An aspartate on a helix, with a tyrosine as its neighbour, marks the site on this bacterial four-helix bundle protein where a nanobody is modelled to dock. All structures and effects on binding described here are computed, and none comes from an experiment.

Target: MGEQIKSAKDLRVYKRAYDLSMEIFTISKTWPAEEKFSLTDQIRRSSRSVCANLREAWAKRRYEAHFVSKLTDADGETAETDTWLDYALDCGYIVADEHARLTEENRAVGSMLGSMLNNPQPFVIKKQ

Starting nanobody: EVQLVESGGGLVQAGGSLRLSCVASGITFLSNPMAWYRQPPGNERDWVATIRRFSTSYADSVKGRFTVSRDNAKNTLYLQMNSLEPEDTATYYCWDPDRRIWGQGTLVTVSS

The two are predicted to dock like this:
Amino acid sequence: MGEQIKSAKDLRVYKRAYDLSMEIFTISKTWPAEEKFSLTDQIRRSSRSVCANLREAWAKRRYEAHFVSKLTDADGETAETDTWLDYALDCGYIVADEHARLTEENRAVGSMLGSMLNNPQPFVIKKQ
Amino acid sequence: EVQLVESGGGLVQAGGSLRLSCVASGITFLSNPMAWYRQPPGNERDWVATIRRFSTSYADSVKGRFTVSRDNAKNTLYLQMNSLEPEDTATYYCWDPDRRIWGQGTLVTVSS
Repeated sequence: MGEQIKSAKDLRVYKRAYDLSMEIFTISKTWPAEEKFSLTDQIRRSSRSVCANLREAWAKRRYEAHFVSKLTDADGETAETDTWLDYALDCGYIVADEHARLTEENRAVGSMLGSMLNNPQPFVIKKQ
Repeated sequence: EVQLVESGGGLVQAGGSLRLSCVASGITFLSNPMAWYRQPPGNERDWVATIRRFSTSYADSVKGRFTVSRDNAKNTLYLQMNSLEPEDTATYYCWDPDRRIWGQGTLVTVSS
């Protein structure tokens, strides 16, 4: 794509991660109250942190190493979210079709982060 | 308390178009996401479309013909239905998955 990216919100990965985190918020509303401060809290935190780390990476684009560091933090949060989705399935809080759809979307986010990590230069602000 | 009220249904000839509305009341905004479902006569309620902040998705049977949209200032969800066919005959419901509430439904009848 030859379009200029002017804000972190313009990134395809940001948009997908945001919509995924909101879906996780919605489905987790029905999970048992005993998970409120455990699994539910953890999955909401990790899924939301992807976008937060992307915004931090964007703010730090002046230095490639800082940009990449925050992208790897975002990638770590997608991996953590994948783990929590497995627990949600095995605990019976989501059904197999939901798990497959959510993990596919989460892994798509991870794949897009990986692509950015493989080629960060287009995003880095060049010093004048 | 939140209520969803659909409108815009009616009788239309095959090939025609309708625009359905769903107005949320009792609160200041539509949830994210929001969805449309439909229930054909004598059948189960089927998913039609979902709108999220950055994406929309559609059942295969309506792709390219239906468009979901929203106007948050008016607390209104829309479903633009083009190229209607008799198989689209159903009661259409808006669904708020976050609040787990359904609208009352609006009937769409497509005649040949």

Residues are numbered sequentially along each chain, not by an antibody scheme. Initially, the nanobody's CDR2 loop gathers around target Asp19 and Tyr18, while CDR3 reaches target Lys29 and Thr30. Every swap is in the nanobody, and each mutant is compared with the parent sequence, the best design up to that point.

What does Asn32Ile + Pro33Ile do in CDR1?

Result: The pair is predicted to improve binding and enters the parent sequence. Both original residues only graze the target. Ile33 now packs against target Met22 and Glu23, whereas Ile32 finds no lasting contact. Added nonpolar packing at 33 is a plausible explanation, although neither swap is tested alone.

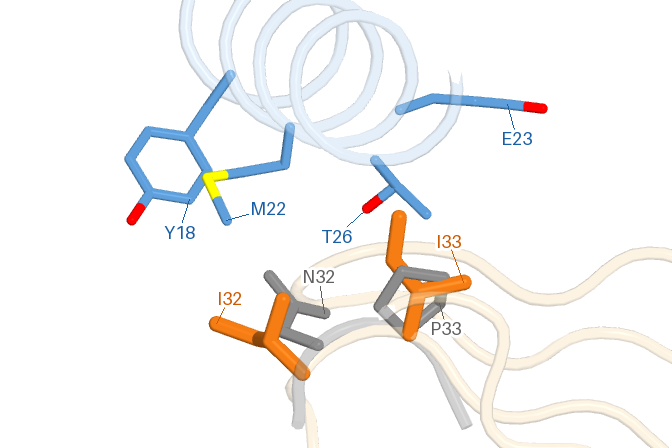
Pro33Ile and Asn32Ile near target Tyr18, Met22, Glu23 and Thr26, with old side chains gray, new ones orange and target residues blue. Throughout, dashed lines are the polar contacts of just the one model drawn; the discussion ignores those that don't recur across predictions.

How does Arg52Lys in CDR2 fare?

Result: Predicted binding is improved, and Lys52 is carried forward. Like arginine, lysine packs on target Asp19, forms a salt bridge with Glu23 and lies near the like-charged Arg101. Nanobody Ile32 also settles against target Met22. The smaller cationic group may fit more easily, but the contacts at 52 do not show why.

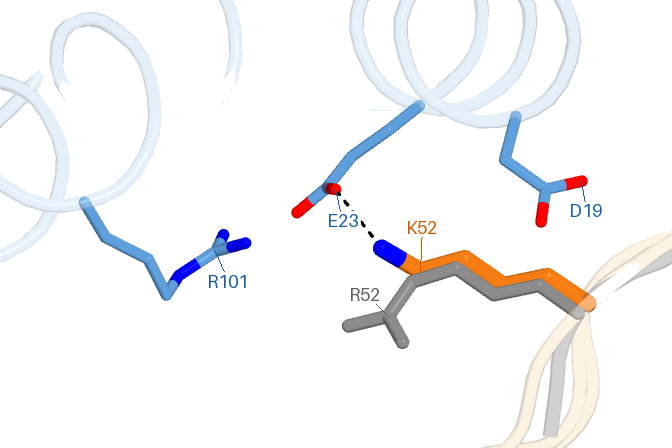
Arg52Lys with target Asp19, Glu23 and Arg101.

What follows from Asp98His in CDR3?

Result: This swap is predicted to be deleterious and is dropped. Asp98 has a backbone hydrogen bond with target Lys29, which histidine trades for packing on Phe25 and Lys29. The packing probably fails to repay the loss of a negative charge near the lysine.

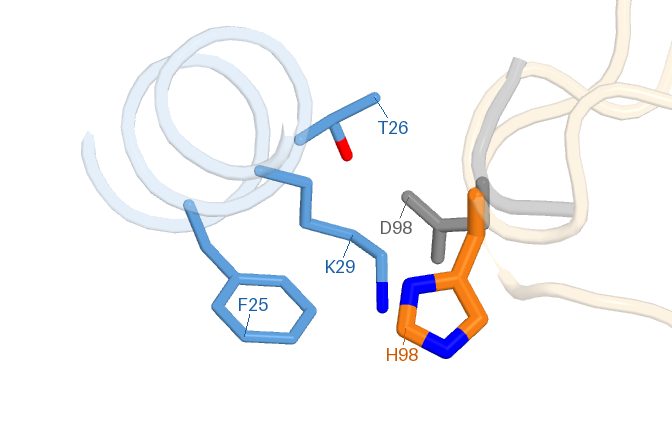
Asp98His with target Phe25, Thr26 and Lys29.

What about Phe54Trp + Asp98Asn, in CDR2 and CDR3?

Result: Predicted binding is reduced, so the parent sequence stays. Trp54 keeps phenylalanine's packing on target Lys15, Tyr18 and Asp19, and Asn98 keeps the backbone hydrogen bond with Lys29. The contacts offer no explanation, although the amide does remove a negative charge.

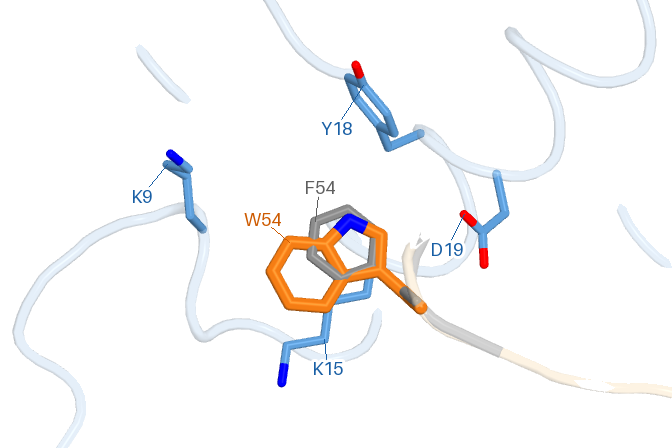
Phe54Trp with target Lys9, Lys15, Tyr18 and Asp19.

What does Phe54Trp do alone?

Result: It is predicted to be neutral and is not adopted. Either ring packs on target Lys15, Tyr18 and Asp19, with the same backbone hydrogen bond to Asp19. This points to Asp98Asn as the cost in the previous mutant, and suggests that the charge at 98 matters.

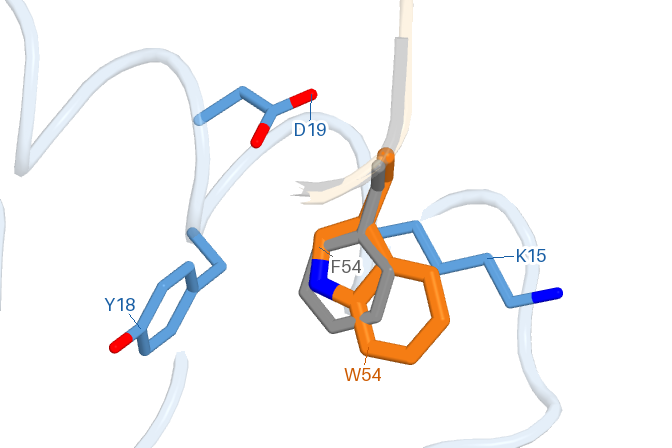
Phe54Trp with target Lys15, Tyr18 and Asp19.

How does Lys52Arg + Arg53Pro + Phe54Trp + Asp98Leu compare?

Result: The combination is predicted to impair binding severely and is discarded. No reliable docking emerges. Arg53 had packed on target Tyr18 and hydrogen-bonded through the backbone to Asp19. Proline lacks a backbone NH and could distort this loop, while Leu98 removes the acid, but their effects cannot be separated.

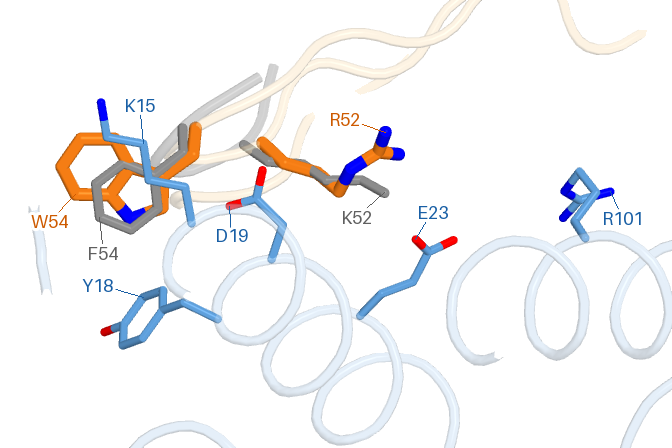
Phe54Trp and Lys52Arg with target Lys15, Tyr18, Asp19, Glu23 and Arg101.

What happens with Lys52Arg + Phe54Glu in CDR2?

Result: Predicted binding is sharply reduced, and neither swap is kept. The model cannot place this mutant with confidence. Earlier designs docked with Arg52, so suspicion falls on Glu54, which replaces a packed aromatic ring with a negative charge beside target Asp19.

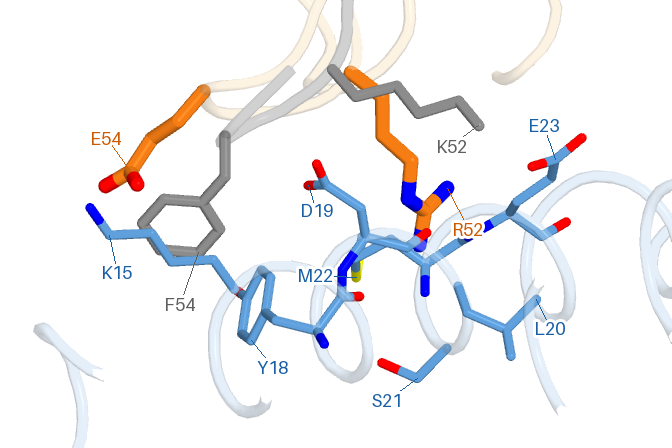
Lys52Arg and Phe54Glu, overlaid on the parent's pose, with target Lys15, Tyr18, Asp19 and Glu23.

What is the effect of Arg53Leu + Asp98Gly?

Result: This pair is predicted to be strongly deleterious and is set aside. The binding mode becomes uncertain. Leucine removes a positive charge near target Tyr18 and Asp19, while glycine removes the acid near Lys29 and may loosen CDR3.

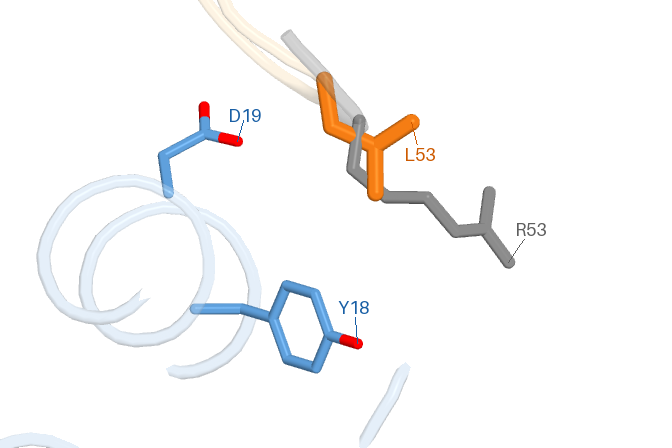
Arg53Leu with target Tyr18 and Asp19.

Where does Ser55Thr in CDR2 lead?

Result: Predicted binding is essentially unchanged, and the parent sequence keeps serine. Both residues hydrogen-bond to target Asp19 through backbone and side chain. Threonine preserves the hydroxyl, and its extra methyl group finds no partner here.

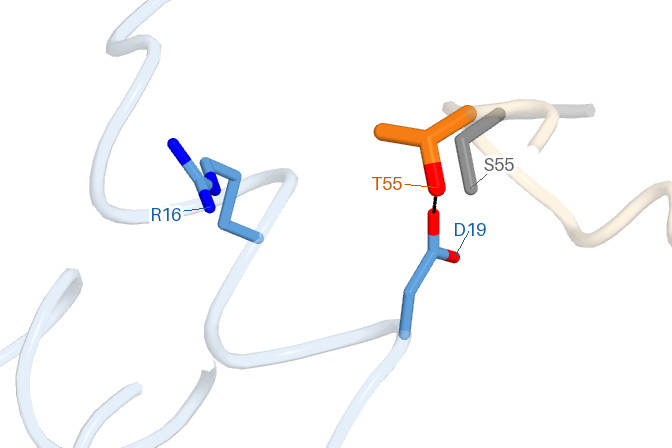
Ser55Thr with target Arg16 and Asp19.

How does Ile33Pro + Arg53Ser + Pro97Ala + Arg100Ser fare across the CDRs?

Result: These swaps are predicted to impair binding heavily and are not retained. No convincing complex forms in the model. In the parent, Ile33 packs on target Met22 and Glu23, Arg53 on Tyr18, Pro97 on Thr26 and Arg100 on Thr30. Shrinking them all probably strips away too much contact surface.

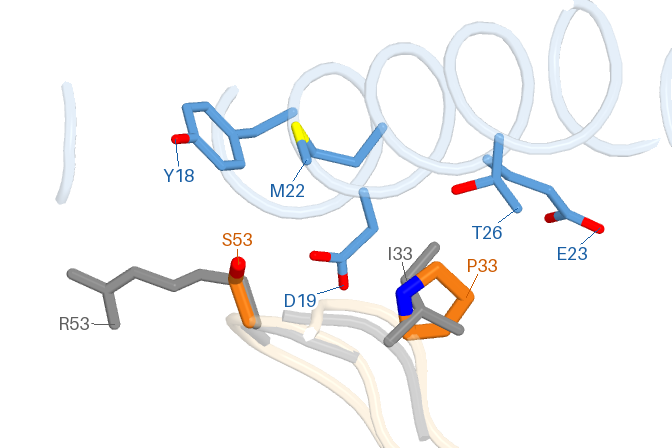
Arg53Ser and Ile33Pro with target Tyr18, Asp19, Met22, Glu23 and Thr26.

What does Ile32Gln + Lys52Met + Phe54Leu + Pro97Gly do?

Result: Predicted binding falls steeply, leaving the parent sequence in place. The pose is too uncertain to read. Methionine cannot form Lys52's salt bridge with target Glu23, and leucine offers less surface than the ring at 54. The residues that packed on target Met22 and Thr26 change too, so the cause is unresolved.

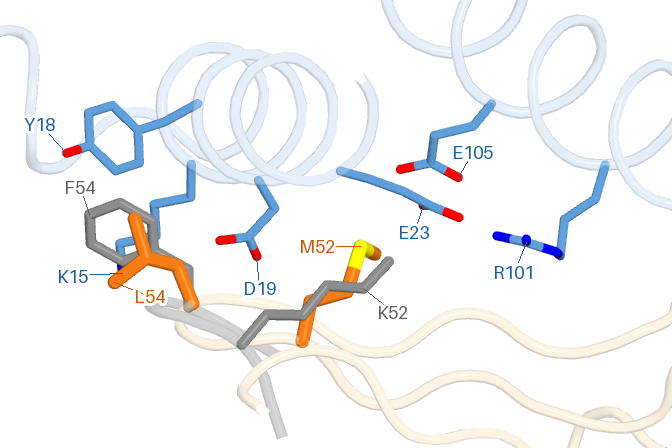
Phe54Leu and Lys52Met with target Lys15, Tyr18, Asp19, Glu23 and Arg101.

What does Arg53Leu do alone?

Result: It is predicted to impair binding and is dropped. Leucine keeps the packing on target Tyr18 and the backbone hydrogen bond to Asp19. Elsewhere, nanobody Ile32 leaves target Met22, while Lys52 moves away from target Arg101 and framework Trp47 packs on it. That shift, or the lost positive charge near Asp19, may be responsible. The milder loss suggests that Asp98Gly contributed when the two were paired.

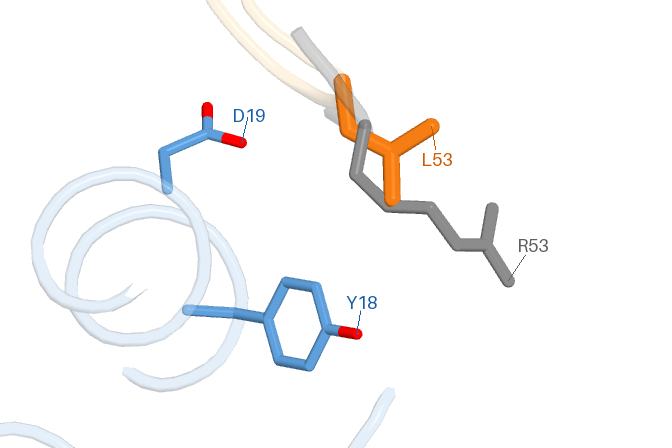
Arg53Leu with target Tyr18 and Asp19.

What follows from Ile32Asn + Phe54Trp + Ser55Thr + Pro97Leu?

Result: The set is predicted to be beneficial and becomes the parent sequence. Trp54 extends its packing to target Tyr14, Thr55 adds Arg16 while holding Asp19, and Leu97 covers Ile27 as well as Thr26. Framework Trp47 packs on target Arg101, and Lys52 no longer sits near that like charge. These gains apparently outweigh the lost contacts of position 32 with target Met22 and of Arg53 with Tyr18. The swaps at 54 and 55 were each neutral alone, which hints at Leu97 or a joint effect without establishing either.

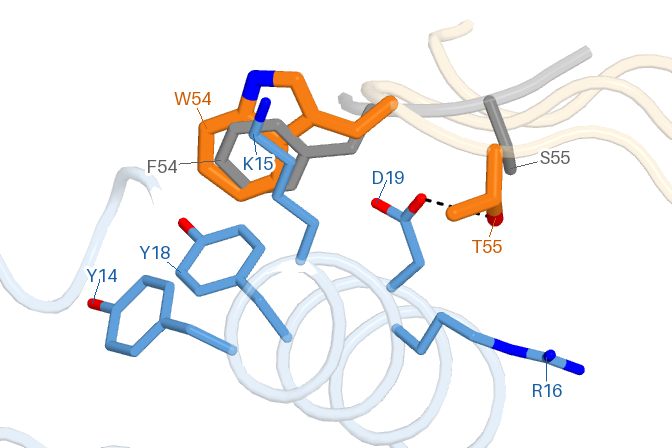
Phe54Trp and Ser55Thr with target Tyr14, Lys15, Arg16, Tyr18 and Asp19.

How does Ile33Arg + Arg53Tyr + Trp54Ala + Asp98Leu compare?

Result: Predicted binding is greatly reduced, and the mutant is discarded. It has no dependable docked position. Alanine removes the ring lying against target Tyr14, Lys15 and Tyr18, and leucine cannot make the salt bridge that Asp98 now forms with Lys29. Either loss could matter, as could the bulkier residues at 33 and 53.

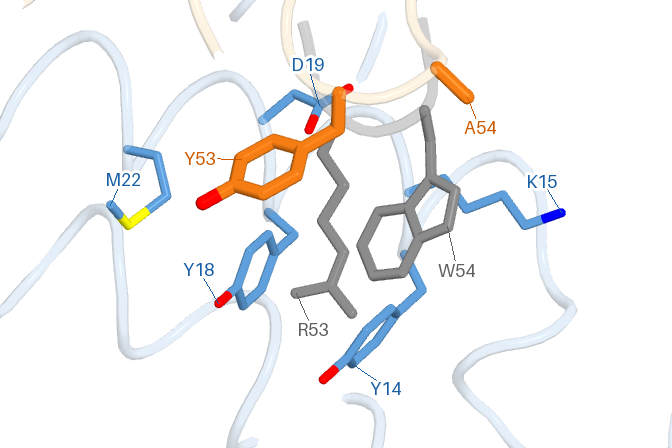
Arg53Tyr and Trp54Ala, overlaid on the parent's pose, with target Tyr14, Lys15, Tyr18, Asp19 and Met22.

What is the effect of Asp98Tyr?

Result: The swap is predicted to be deleterious, so Asp98 stays. Tyrosine packs on target Thr26 and Lys29 and hydrogen-bonds to the lysine, but gives up the salt bridge. As with histidine and asparagine, a polar group seems a poor substitute for the negative charge.

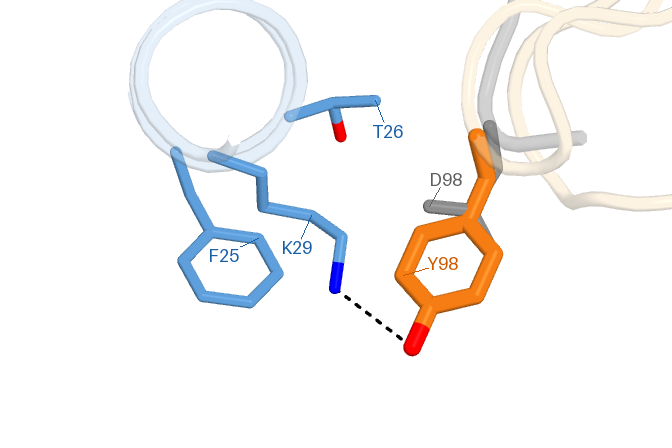
Asp98Tyr with target Phe25, Thr26 and Lys29.

What happens with Ile33Leu + Thr55Ser + Leu97Glu + Arg100Lys?

Result: This mutant is predicted to impair binding markedly and is not kept. Its placement on the target is unreliable. The least conservative swap, Leu97Glu, puts a charge where leucine packed on target Thr26 and Ile27. Lysine may also miss Arg100's hydrogen bond to the Thr26 backbone, and neither effect is isolated.

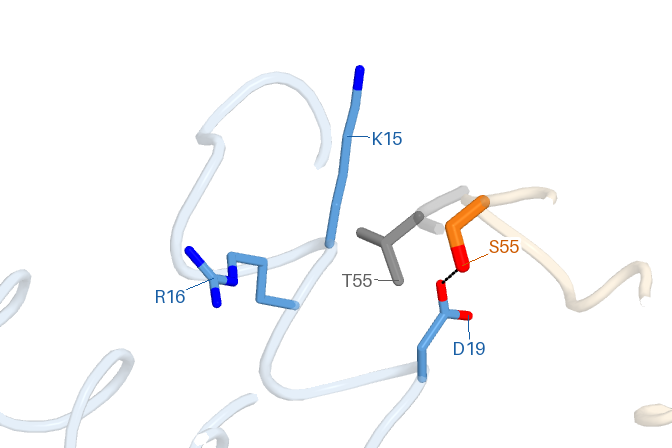
Thr55Ser with target Lys15, Arg16 and Asp19.

Where does Ile33Leu + Lys52Arg + Arg53Lys + Arg100Lys lead?

Result: Predicted binding is reduced, and the parent sequence stands. Leu33 adds packing on target Thr26, Arg52 keeps the Glu23 salt bridge, and Lys53 reaches Tyr18. However, Lys100 only brushes target Thr26 and Thr30, and Leu97 loses Thr26 and Ile27. New hydrogen bonds from nanobody Ser57 to target Glu105 and from Asp98 to Thr26 apparently do not compensate. Even swaps that conserve charge can rearrange an interface.

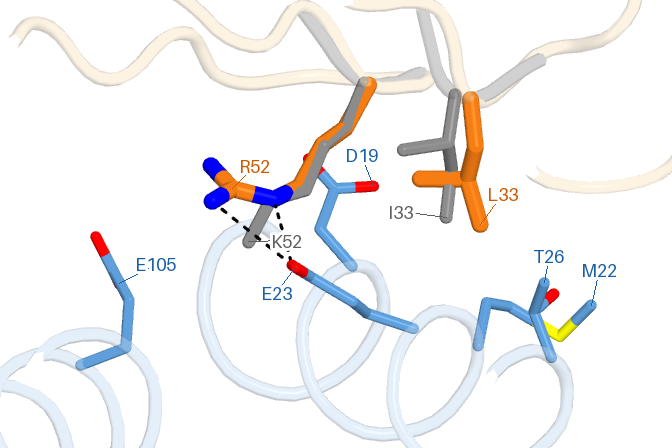
Lys52Arg and Ile33Leu with target Asp19, Met22, Glu23, Thr26 and Glu105.

How does Leu97Phe in CDR3 fare?

Result: Phenylalanine is predicted to be strongly deleterious and is dropped. It still packs on target Thr26 and Ile27. Elsewhere, Trp47 loses target Arg101, Thr55 loses Arg16, and Lys52 again approaches the like-charged Arg101, though Arg53 regains Tyr18. The larger, rigid ring may shift the whole nanobody, but the contacts only partly explain so large a loss.

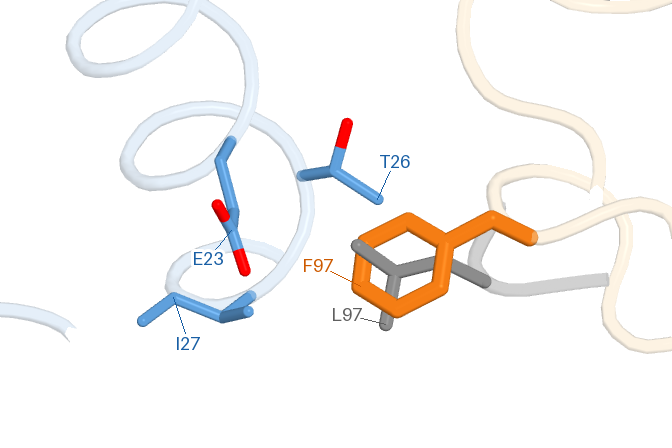
Leu97Phe with target Glu23, Thr26 and Ile27.

What does Lys52Asn + Leu97Trp + Asp98Gln + Arg100His do?

Result: Predicted binding drops sharply, and the swaps are discarded. The model settles on no trustworthy pose. The mutant removes the charges that paired with target Glu23 and Lys29, replaces the arginine lying on Thr30, and puts a still larger ring at 97. Any of these could contribute.

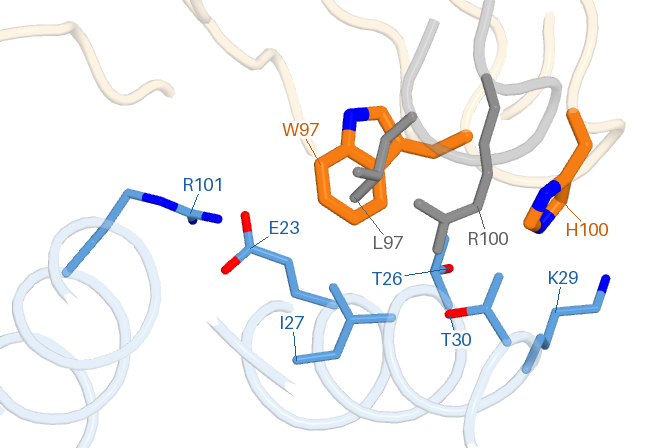
Leu97Trp and Arg100His with target Glu23, Thr26, Ile27, Lys29, Thr30 and Arg101.

The best design overall differs from the start by Pro33Ile + Arg52Lys + Phe54Trp + Ser55Thr + Pro97Leu, with position 32 back to asparagine. Its predicted binding is much improved, and its modelled interface is moderately confident.

Final nanobody: EVQLVESGGGLVQAGGSLRLSCVASGITFLSNIMAWYRQPPGNERDWVATIKRWTTSYADSVKGRFTVSRDNAKNTLYLQMNSLEPEDTATYYCWDLDRRIWGQGTLVTVSS

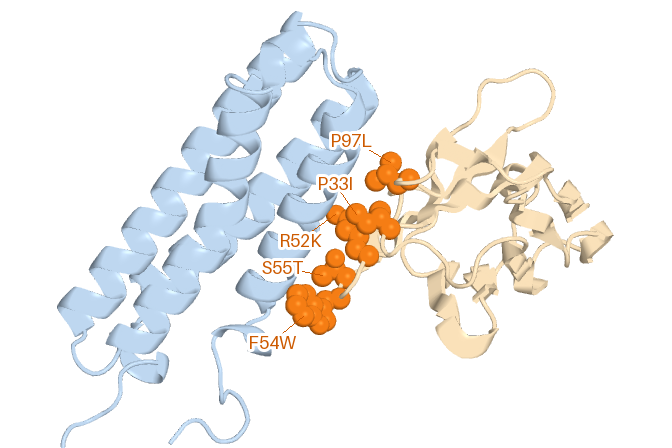
The final complex, with the target pale blue, the nanobody pale orange and side chains that differ from the start as orange spheres.

The predictions favor a CDR2 that holds target Asp19 through backbone hydrogen bonds from positions 53 to 55 and a hydroxyl at 55. They favor an aromatic ring at 54 against target Lys15 and Tyr18, lysine over arginine at 52 to pair with Glu23, and arginine over leucine at 53. Isoleucine at 33 supplies packing on target Glu23, while framework Tyr37 and Trp47 meet target Arg101.

In CDR3, they favor leucine at 97 on target Thr26 and Ile27, aspartate at 98 opposite Lys29, and arginine at 100 reaching Thr30 and the Thr26 backbone. The clearest things to avoid are a bulky ring at 97 and loss of the acid at 98. An acidic or very small residue at 54, proline at 53 and an uncharged residue at 52 also look unfavorable, although that evidence comes only from mutants carrying several swaps.